The target was a MarR-family DNA-binding transcriptional regulator from Corynebacterium.

Target sequence: MLLKRVRGARITRQLDLTFNESLVLSTIRDNPGITSGDIAEHLQSDKSTISRQLATLHTRGYVDKRKRDGNHRINDLALTSAGARALEQADDTWIRLTEAQLEGWTQREKDDFLALLRKFNAPR

Starting nanobody, numbered sequentially: QVQLVESGGGSVQAGGSLRLSCAASGNTSSINNMGWFRQAPGKEREGVAALMVLFGVTYYADSVKGRFTVSLDNAKNTVYLQMNSLKPEDTALYYCAATTEMMIGPTLNPEYYNYWGQGTQVTVSA

Predicted structure:
Amino acid sequence: MLLKRVRGARITRQLDLTFNESLVLSTIRDNPGITSGDIAEHLQSDKSTISRQLATLHTRGYVDKRKRDGNHRINDLALTSAGARALEQADDTWIRLTEAQLEGWTQREKDDFLALLRKFNAPR
Amino acid sequence: QVQLVESGGGSVQAGGSLRLSCAASGNTSSINNMGWFRQAPGKEREGVAALMVLFGVTYYADSVKGRFTVSLDNAKNTVYLQMNSLKPEDTALYYCAATTEMMIGPTLNPEYYNYWGQGTQVTVSA
């Protein structure tokens, strides 16, 4: 494995968040009132995986569960203020790390990388 | 499927230096983060230093900043911890750890690490 130092990037605070956990948080941010079952469908992940990730995020104080009016559903999800700040920090960190990795690349190299990444991520 | 073996522990006088090594074997290409942890008798295990393998970004506990340096030798699949200006409170069993989780940044939180070495003892006398 090739070790690379991120040029120009500085990480001054630890962020305890996996990439998959950040996808759960962003899905909640972008879909107010979403349920855990809808998250699993949205992210094409199994329900037990999402449930464990949500339990972890709830324990950390990043996600709240709320009852709906009428008390029939108690799994409406929302980000807390701490969760929203953690997600913002994660997005900023990922952008900085990615930009630093691409520092010194030509525009052609960046374009080729993006084309290959789109191909890799394309549905099959 | 990843094995980690630490070495380089020992006894040293306060102010001295030691270099710990952690040799990784098995499916090492799946490792995304590595870290060093320590546990003194009667205390909880604590994070010391962490490294993101892909990005080479490091993070240190406040108690060791400026004294300890973590580095990786990809050719040998080996992570090092250079410990300088050692203090008696650095006395502990030191563990190397790795995770296959893709983290947003380096982490000193042991719950994210799923592979652990056996530990190597560091003893710093006053």
């Amino acid at each position: 494995m090739l070790l690379k130092r991120v040029r120009g990037a500085r990480i001054t605070r630890q962020l305890d968040l996996t990439f998959n956990e950040s996808l759960v948080l962003s899905t909640i941010r972008d879909n107010p009132g979403i349920t855990s079952g809808d998250i699993a469908e949205h992210l094409q992940s199994d329900k037990s995986t999402i449930s464990r990730q949500l339990a972890t995020l709830h324990t950390r104080g990043y996600v709240d569960k709320r009852k709906r009016d009428g008390n029939h559903r108690i799994n409406d999800l929302a980000l807390t203020s701490a969760g929203a700040r953690a997600l913002e920090q994660a997005d900023d960190t990922w952008i900085r790390l990615t930009e630093a990795q691409l520092e010194g690349w030509t525009q052609r190299e960046k374009d080729d990388f993006l084309a290959l990444l789109r191909k890799f991520n394309a549905p099959r | 499927q990843v094995q980690l073996v630490e070495s380089g522990g020992g006894s040293v006088q306060a102010g001295g230096s030691l270099r710990l090594s952690c040799a990784a074997s098995g499916n090492t290409s799946s490792i995304n983060n590595m870290g060093w942890f320590r546990q003194a008798p009667g205390k909880e295990r604590e994070g010391v230093a962490a490294l993101m393998v892909l990005f080479g970004v490091t993070y240190y506990a406040d108690s060791v900043k400026g004294r300890f340096t973590v580095s990786l030798d990809n050719a040998k699949n080996t992570v090092y911890l250079q410990m300088n200006s050692l203090k008696p409170e650095d006395t502990a069993l030191y563990y190397c750890a790795a995770t296959t989780e893709m983290m947003i940044g380096p982490t000193l939180n042991p719950e994210y690490y799923n592979y652990w070495g056996q530990g190597t003892q560091v003893t710093v006398s006053a």

All structures and effects on binding were predicted by computer rather than measured.

The first trial, p.Met103Leu + p.Tyr112Gln, ranked far lower than the starting nanobody, which remained the template, the best design so far. In the binder's CDR3, Met103 had rested against target Thr18, while Tyr112 had hydrogen-bonded to target Arg60 and the Asp16 backbone. The variant could not be placed reliably, and neither change could be blamed alone.

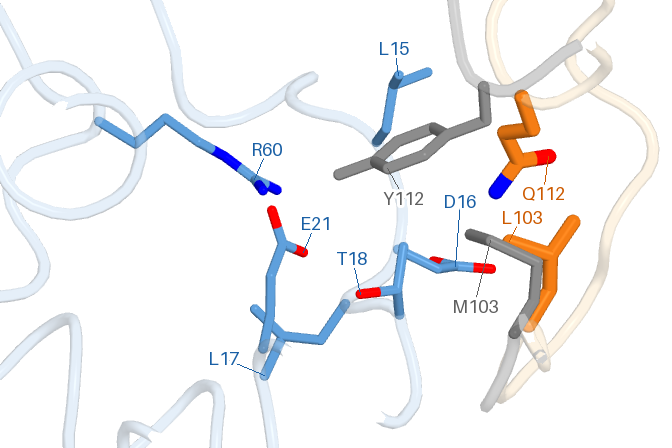
The changes p.Met103Leu + p.Tyr112Gln are shown with old side chains gray, new ones orange and target residues, including Asp16, Thr18 and Arg60, blue. The close-ups each come from a single predicted structure, whose polar contacts are dashed; a bond that most other predictions lack is treated as absent in the text.

The CDR3 pair p.Glu101Gln + p.Ile104Phe was predicted to bind far worse. Binder Glu101 had touched target Thr18, and Ile104 had nestled among target Leu15, Leu17, Phe19, Ala90 and Trp94. No dependable complex emerged, possibly because a rigid ring was too large for that pocket.

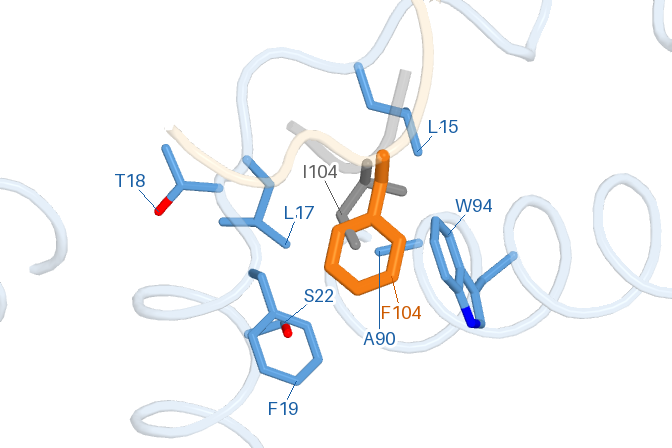
The change p.Ile104Phe is shown among target Leu17, Phe19, Ala90 and Trp94.

The variant p.Tyr59Ile + p.Tyr112Phe ranked about level with the template and was not kept. In CDR2, Ile59 retained tyrosine's contact with target Gln14 but not Arg13. Binder Phe112 still lay against target Asp16, Thr18 and Arg60, although both hydrogen bonds were gone. The hydroxyl at 112 therefore seemed dispensable, unless the two changes offset each other.

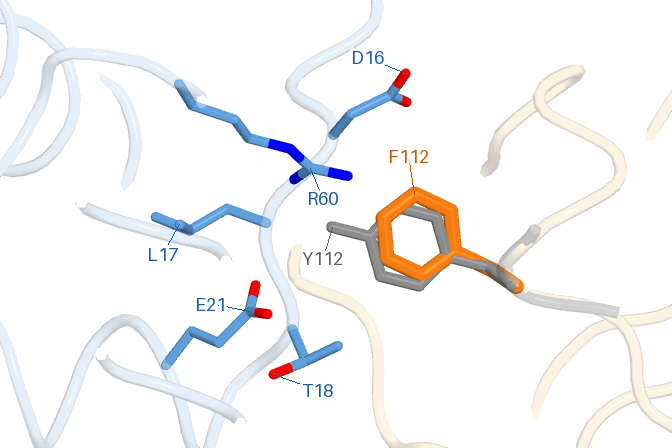
The change p.Tyr112Phe is shown beside target Asp16, Thr18 and Arg60.

With p.Leu54Phe + p.Tyr112Arg, the binder was predicted to bind more tightly and became the template. In CDR2, Phe54 lay against target Gln101, which leucine had only grazed. Binder Arg112 kept the hydrogen bond to the target Asp16 backbone and added salt bridges to Asp16 and Glu21. These may have outweighed repulsion from target Arg60, although the two changes were not separated.

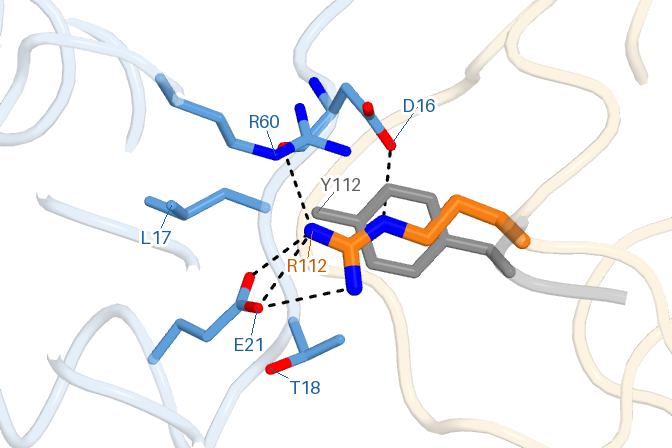
The change p.Tyr112Arg is shown beside target Asp16, Glu21 and Arg60.

Next, p.Gly56Leu + p.Thr107Tyr was expected to reduce affinity sharply. Gly56 in CDR2 had made no lasting contact, whereas Thr107 in CDR3 had hydrogen-bonded to target Asp16. Losing that small hydroxyl side chain or glycine's flexibility could have mattered, but the variant's placement was too uncertain to tell.

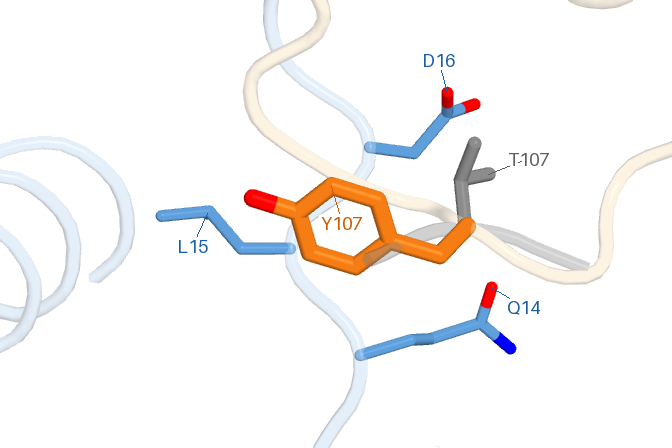
The change p.Thr107Tyr is overlaid on the template's pose near target Gln14, Leu15 and Asp16.

The single CDR1 change p.Asn32Asp ranked higher and was carried forward. Neither side chain contacted the target steadily. Elsewhere, binder Leu72 gained contact with target Leu3, and binder Pro106 lost a backbone hydrogen bond to target Leu15. The contacts did not explain the gain.

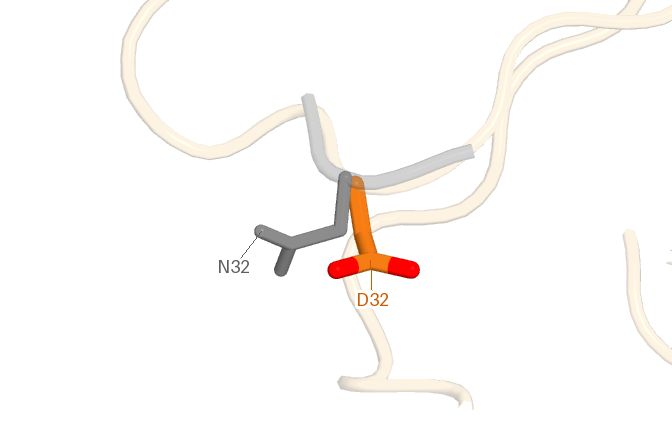
The change p.Asn32Asp is shown with no target residue close enough to draw.

The trial of p.Val57Phe + p.Ile104Asn ranked far lower. In CDR2, Phe57 kept valine's contacts with target Ile11 and Leu97 and also reached Ala9, Thr93 and Arg96. Binder Asn104 hydrogen-bonded to target Ser22 and the Thr18 backbone but gave up most of isoleucine's packing. Polar bonds probably compensated poorly in this largely hydrophobic pocket, though bulk at position 57 may also have contributed.

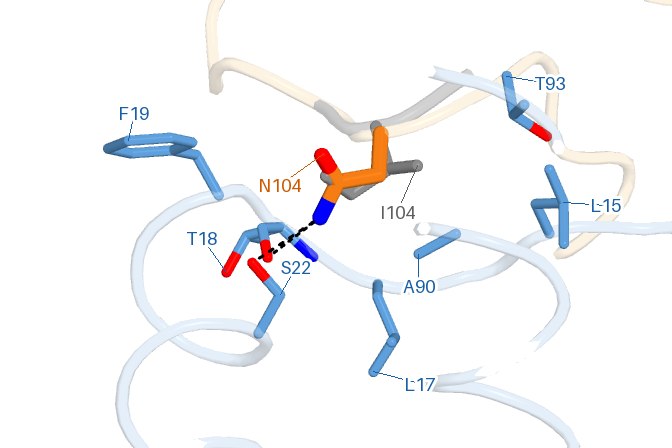
The change p.Ile104Asn is shown among target Thr18, Phe19, Ser22 and Ala90.

In CDR2, p.Val53Ile + p.Val57Tyr was expected to hurt. Binder Ile53 lost valine's faint contact with target Leu3, and framework Leu72 also parted from that residue. Binder Tyr57 extended to target Ala100 while retaining Ile11 and Leu97, so wider contact by an aromatic ring here again came without a net benefit.

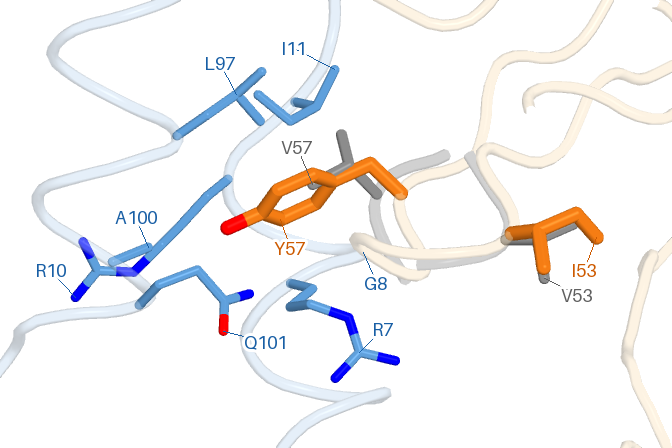
The changes p.Val53Ile + p.Val57Tyr are shown with target Ile11, Leu97 and Ala100.

The variant p.Val53Thr + p.Tyr59Lys was predicted to bind more weakly. Binder Thr53 had no stable partner, and Lys59 in CDR2 hydrogen-bonded to target Gln14 but lost tyrosine's packing against Arg13. The binder shifted, taking its Val57 and Pro106 off target Ile11. A positive charge near target Arg13 may have been unfavorable.

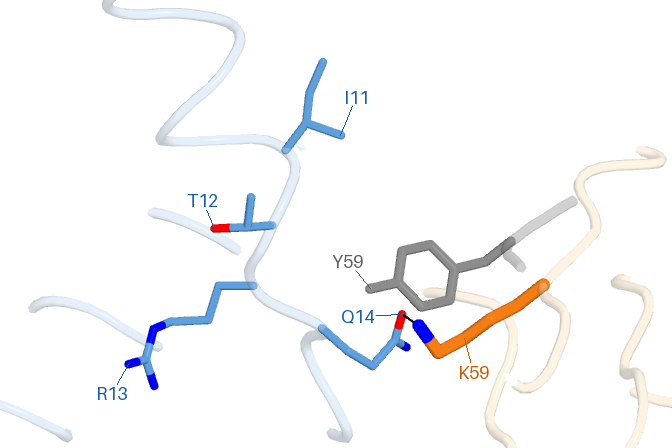
The change p.Tyr59Lys is shown beside target Ile11, Arg13 and Gln14.

The changes p.Ile104Val + p.Arg112Lys were expected to reduce affinity. Binder Val104 kept the backbone hydrogen bond to target Leu17 but no longer reached Thr18, Phe19, Ser22 or Thr93. Binder Lys112 retained the salt bridge to target Glu21 while losing both the salt bridge and the hydrogen bond to Asp16. Each conservative change thus thinned the interface.

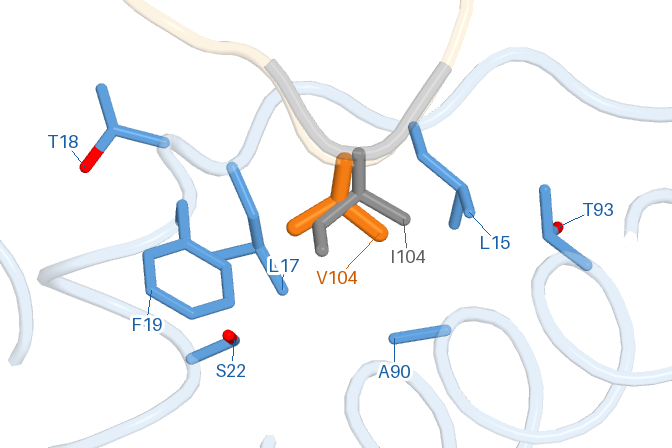
The change p.Ile104Val is shown among target Leu17, Phe19, Ala90 and Thr93.

The combination p.Val53Lys + p.Arg112Tyr ranked lower. Binder Lys53 found no steady contact. The restored Tyr112 hydrogen-bonded to target Glu21, Arg60 and the Asp16 backbone but could form no salt bridges. This was consistent with a preference for arginine beside the two acids, although position 53 had changed too.

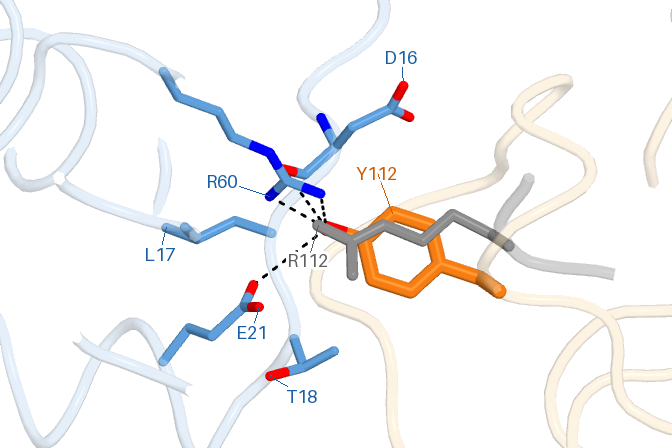
The change p.Arg112Tyr is shown beside target Asp16, Glu21 and Arg60.

The pair p.Val57Ala + p.Tyr59Ile was expected to enhance affinity and entered the template. Binder Ala57 only brushed target Ile11 and Leu97, where valine had packed, and Ile59 exchanged contact with target Arg13 for Ile11 while keeping Gln14. Between them, binder Thr58 gained backbone-to-backbone hydrogen bonds with target Ala9 and Ile11. The backbone of binder Phe55 also bonded to target Gln101. Smaller side chains plausibly let the two main chains approach and pair.

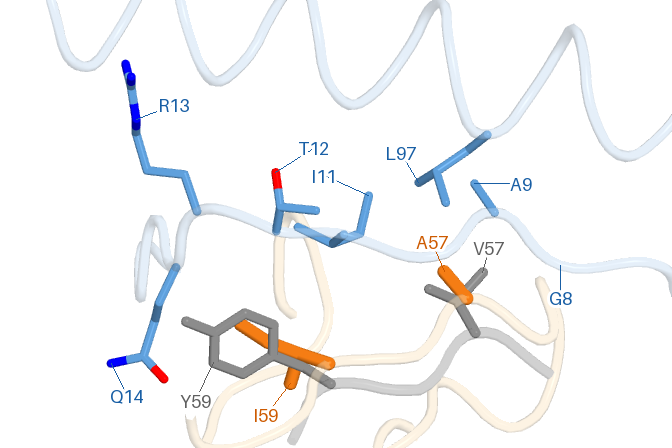
The changes p.Val57Ala + p.Tyr59Ile are shown with target Ala9, Ile11, Gln14 and Leu97.

In CDR3, p.Met103Tyr + p.Pro106Trp was predicted to bind far more weakly. Binder Met103 had lain along target Asp16, Leu17 and Thr18, and Pro106 against target Ile11. No trustworthy arrangement was found. The large rings may have crowded the interface, or the loop may have needed proline's rigidity.

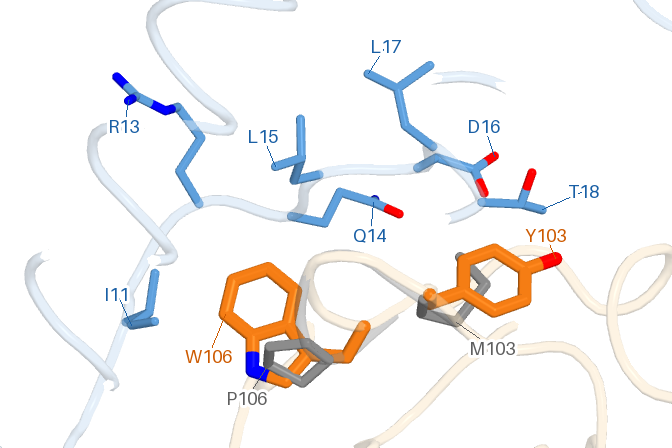
The changes p.Met103Tyr + p.Pro106Trp are shown with target Ile11, Asp16, Leu17 and Thr18.

Combining p.Ala57Gln + p.Arg112Lys was expected to hurt. Binder Gln57 pressed against target Ala9, Ile11 and Leu97, while the hydrogen bonds from binder Thr58 to target Ala9 and from binder Phe55 to target Gln101 disappeared. The longer side chain may have held the chains apart. Binder Lys112 again lost arginine's bonds to target Asp16, so either change could have been responsible.

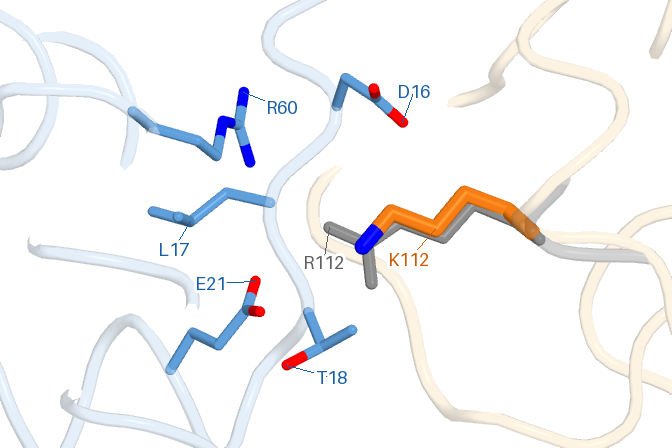
The change p.Arg112Lys is shown beside target Asp16, Glu21 and Arg60.

With p.Thr107Arg + p.Leu108Ser, the design ranked far lower. Binder Thr107 had hydrogen-bonded to target Asp16, and the backbone of binder Leu108 to target Gln14. Arginine offered a charge complementary to Asp16 but may have been too long for the site; without a reliable structure, the cause remained open.

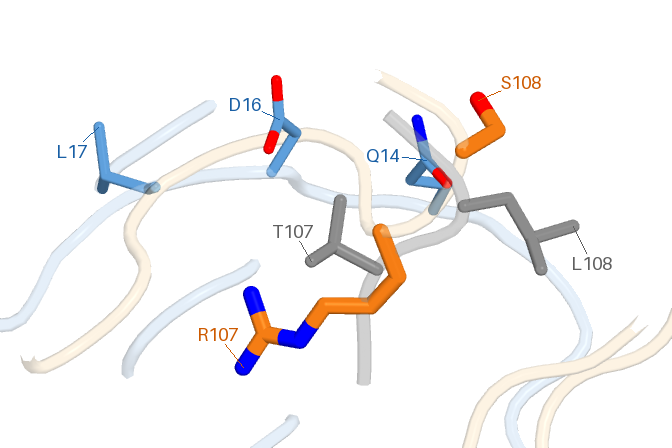
The changes p.Thr107Arg + p.Leu108Ser are overlaid on the template's pose near target Gln14, Asp16 and Leu17.

The variant p.Thr107Ala + p.Arg112Val was predicted to bind much worse. Both original binder residues had bonded to target Asp16, and Arg112 also to target Glu21. The complex could not be modelled with confidence, plausibly because neither nonpolar side chain could replace those bonds.

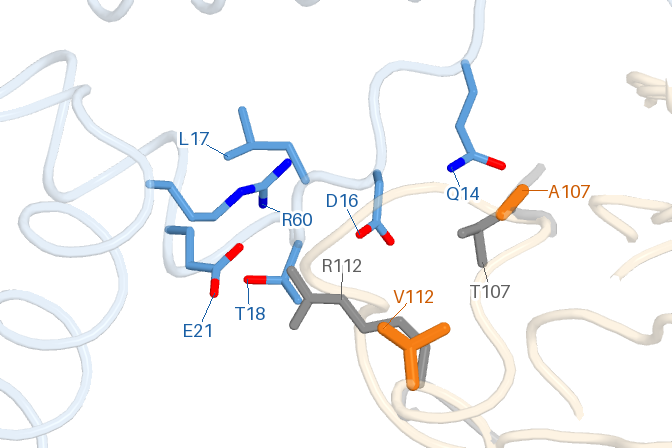
The changes p.Thr107Ala + p.Arg112Val are overlaid on the template's pose near target Asp16, Glu21 and Arg60.

The best design overall carried p.Asn32Asp + p.Leu54Phe + p.Val57Ala + p.Tyr59Ile + p.Tyr112Arg. It ranked far higher than the starting nanobody, and its interface was predicted with moderate confidence.

Final sequence: QVQLVESGGGSVQAGGSLRLSCAASGNTSSIDNMGWFRQAPGKEREGVAALMVFFGATIYADSVKGRFTVSLDNAKNTVYLQMNSLKPEDTALYYCAATTEMMIGPTLNPERYNYWGQGTQVTVSA

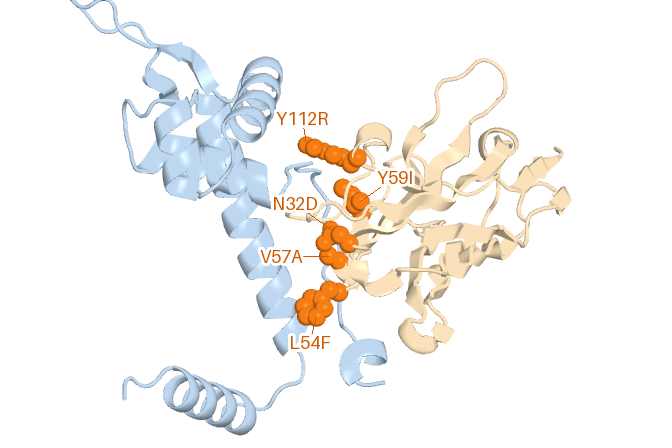
The final complex is shown with the target pale blue, the binder pale orange and the side chains that differ from the start as orange spheres.

Overall, the predictions favored a binder that followed the target loop from Ala9 to Thr18, pairing with the target's backbone through binder Thr58, Met102 and Ile104. In CDR3, they favored isoleucine at 104 to fill the hydrophobic pocket around target Leu17, Phe19 and Trp94, small polar Thr107 and Asn109 to hydrogen-bond with target Asp16, and arginine at 112 to bridge that acid and target Glu21. In CDR2, they favored a small residue at 57 together with an aliphatic one at 59, while hydrophobic Met52 and Phe55 covered target Leu97. Binder Asp32 was expected to help for reasons that remained unclear, and Phe54 was never assessed alone.

The changes to avoid were all tried in pairs, so their individual costs were uncertain. With that caveat, the predictions disfavored an aromatic, polar or shorter side chain at binder position 104, bulk at 57, lysine at 59 or 112, and replacement of Val53, Met103, Pro106 or Thr107.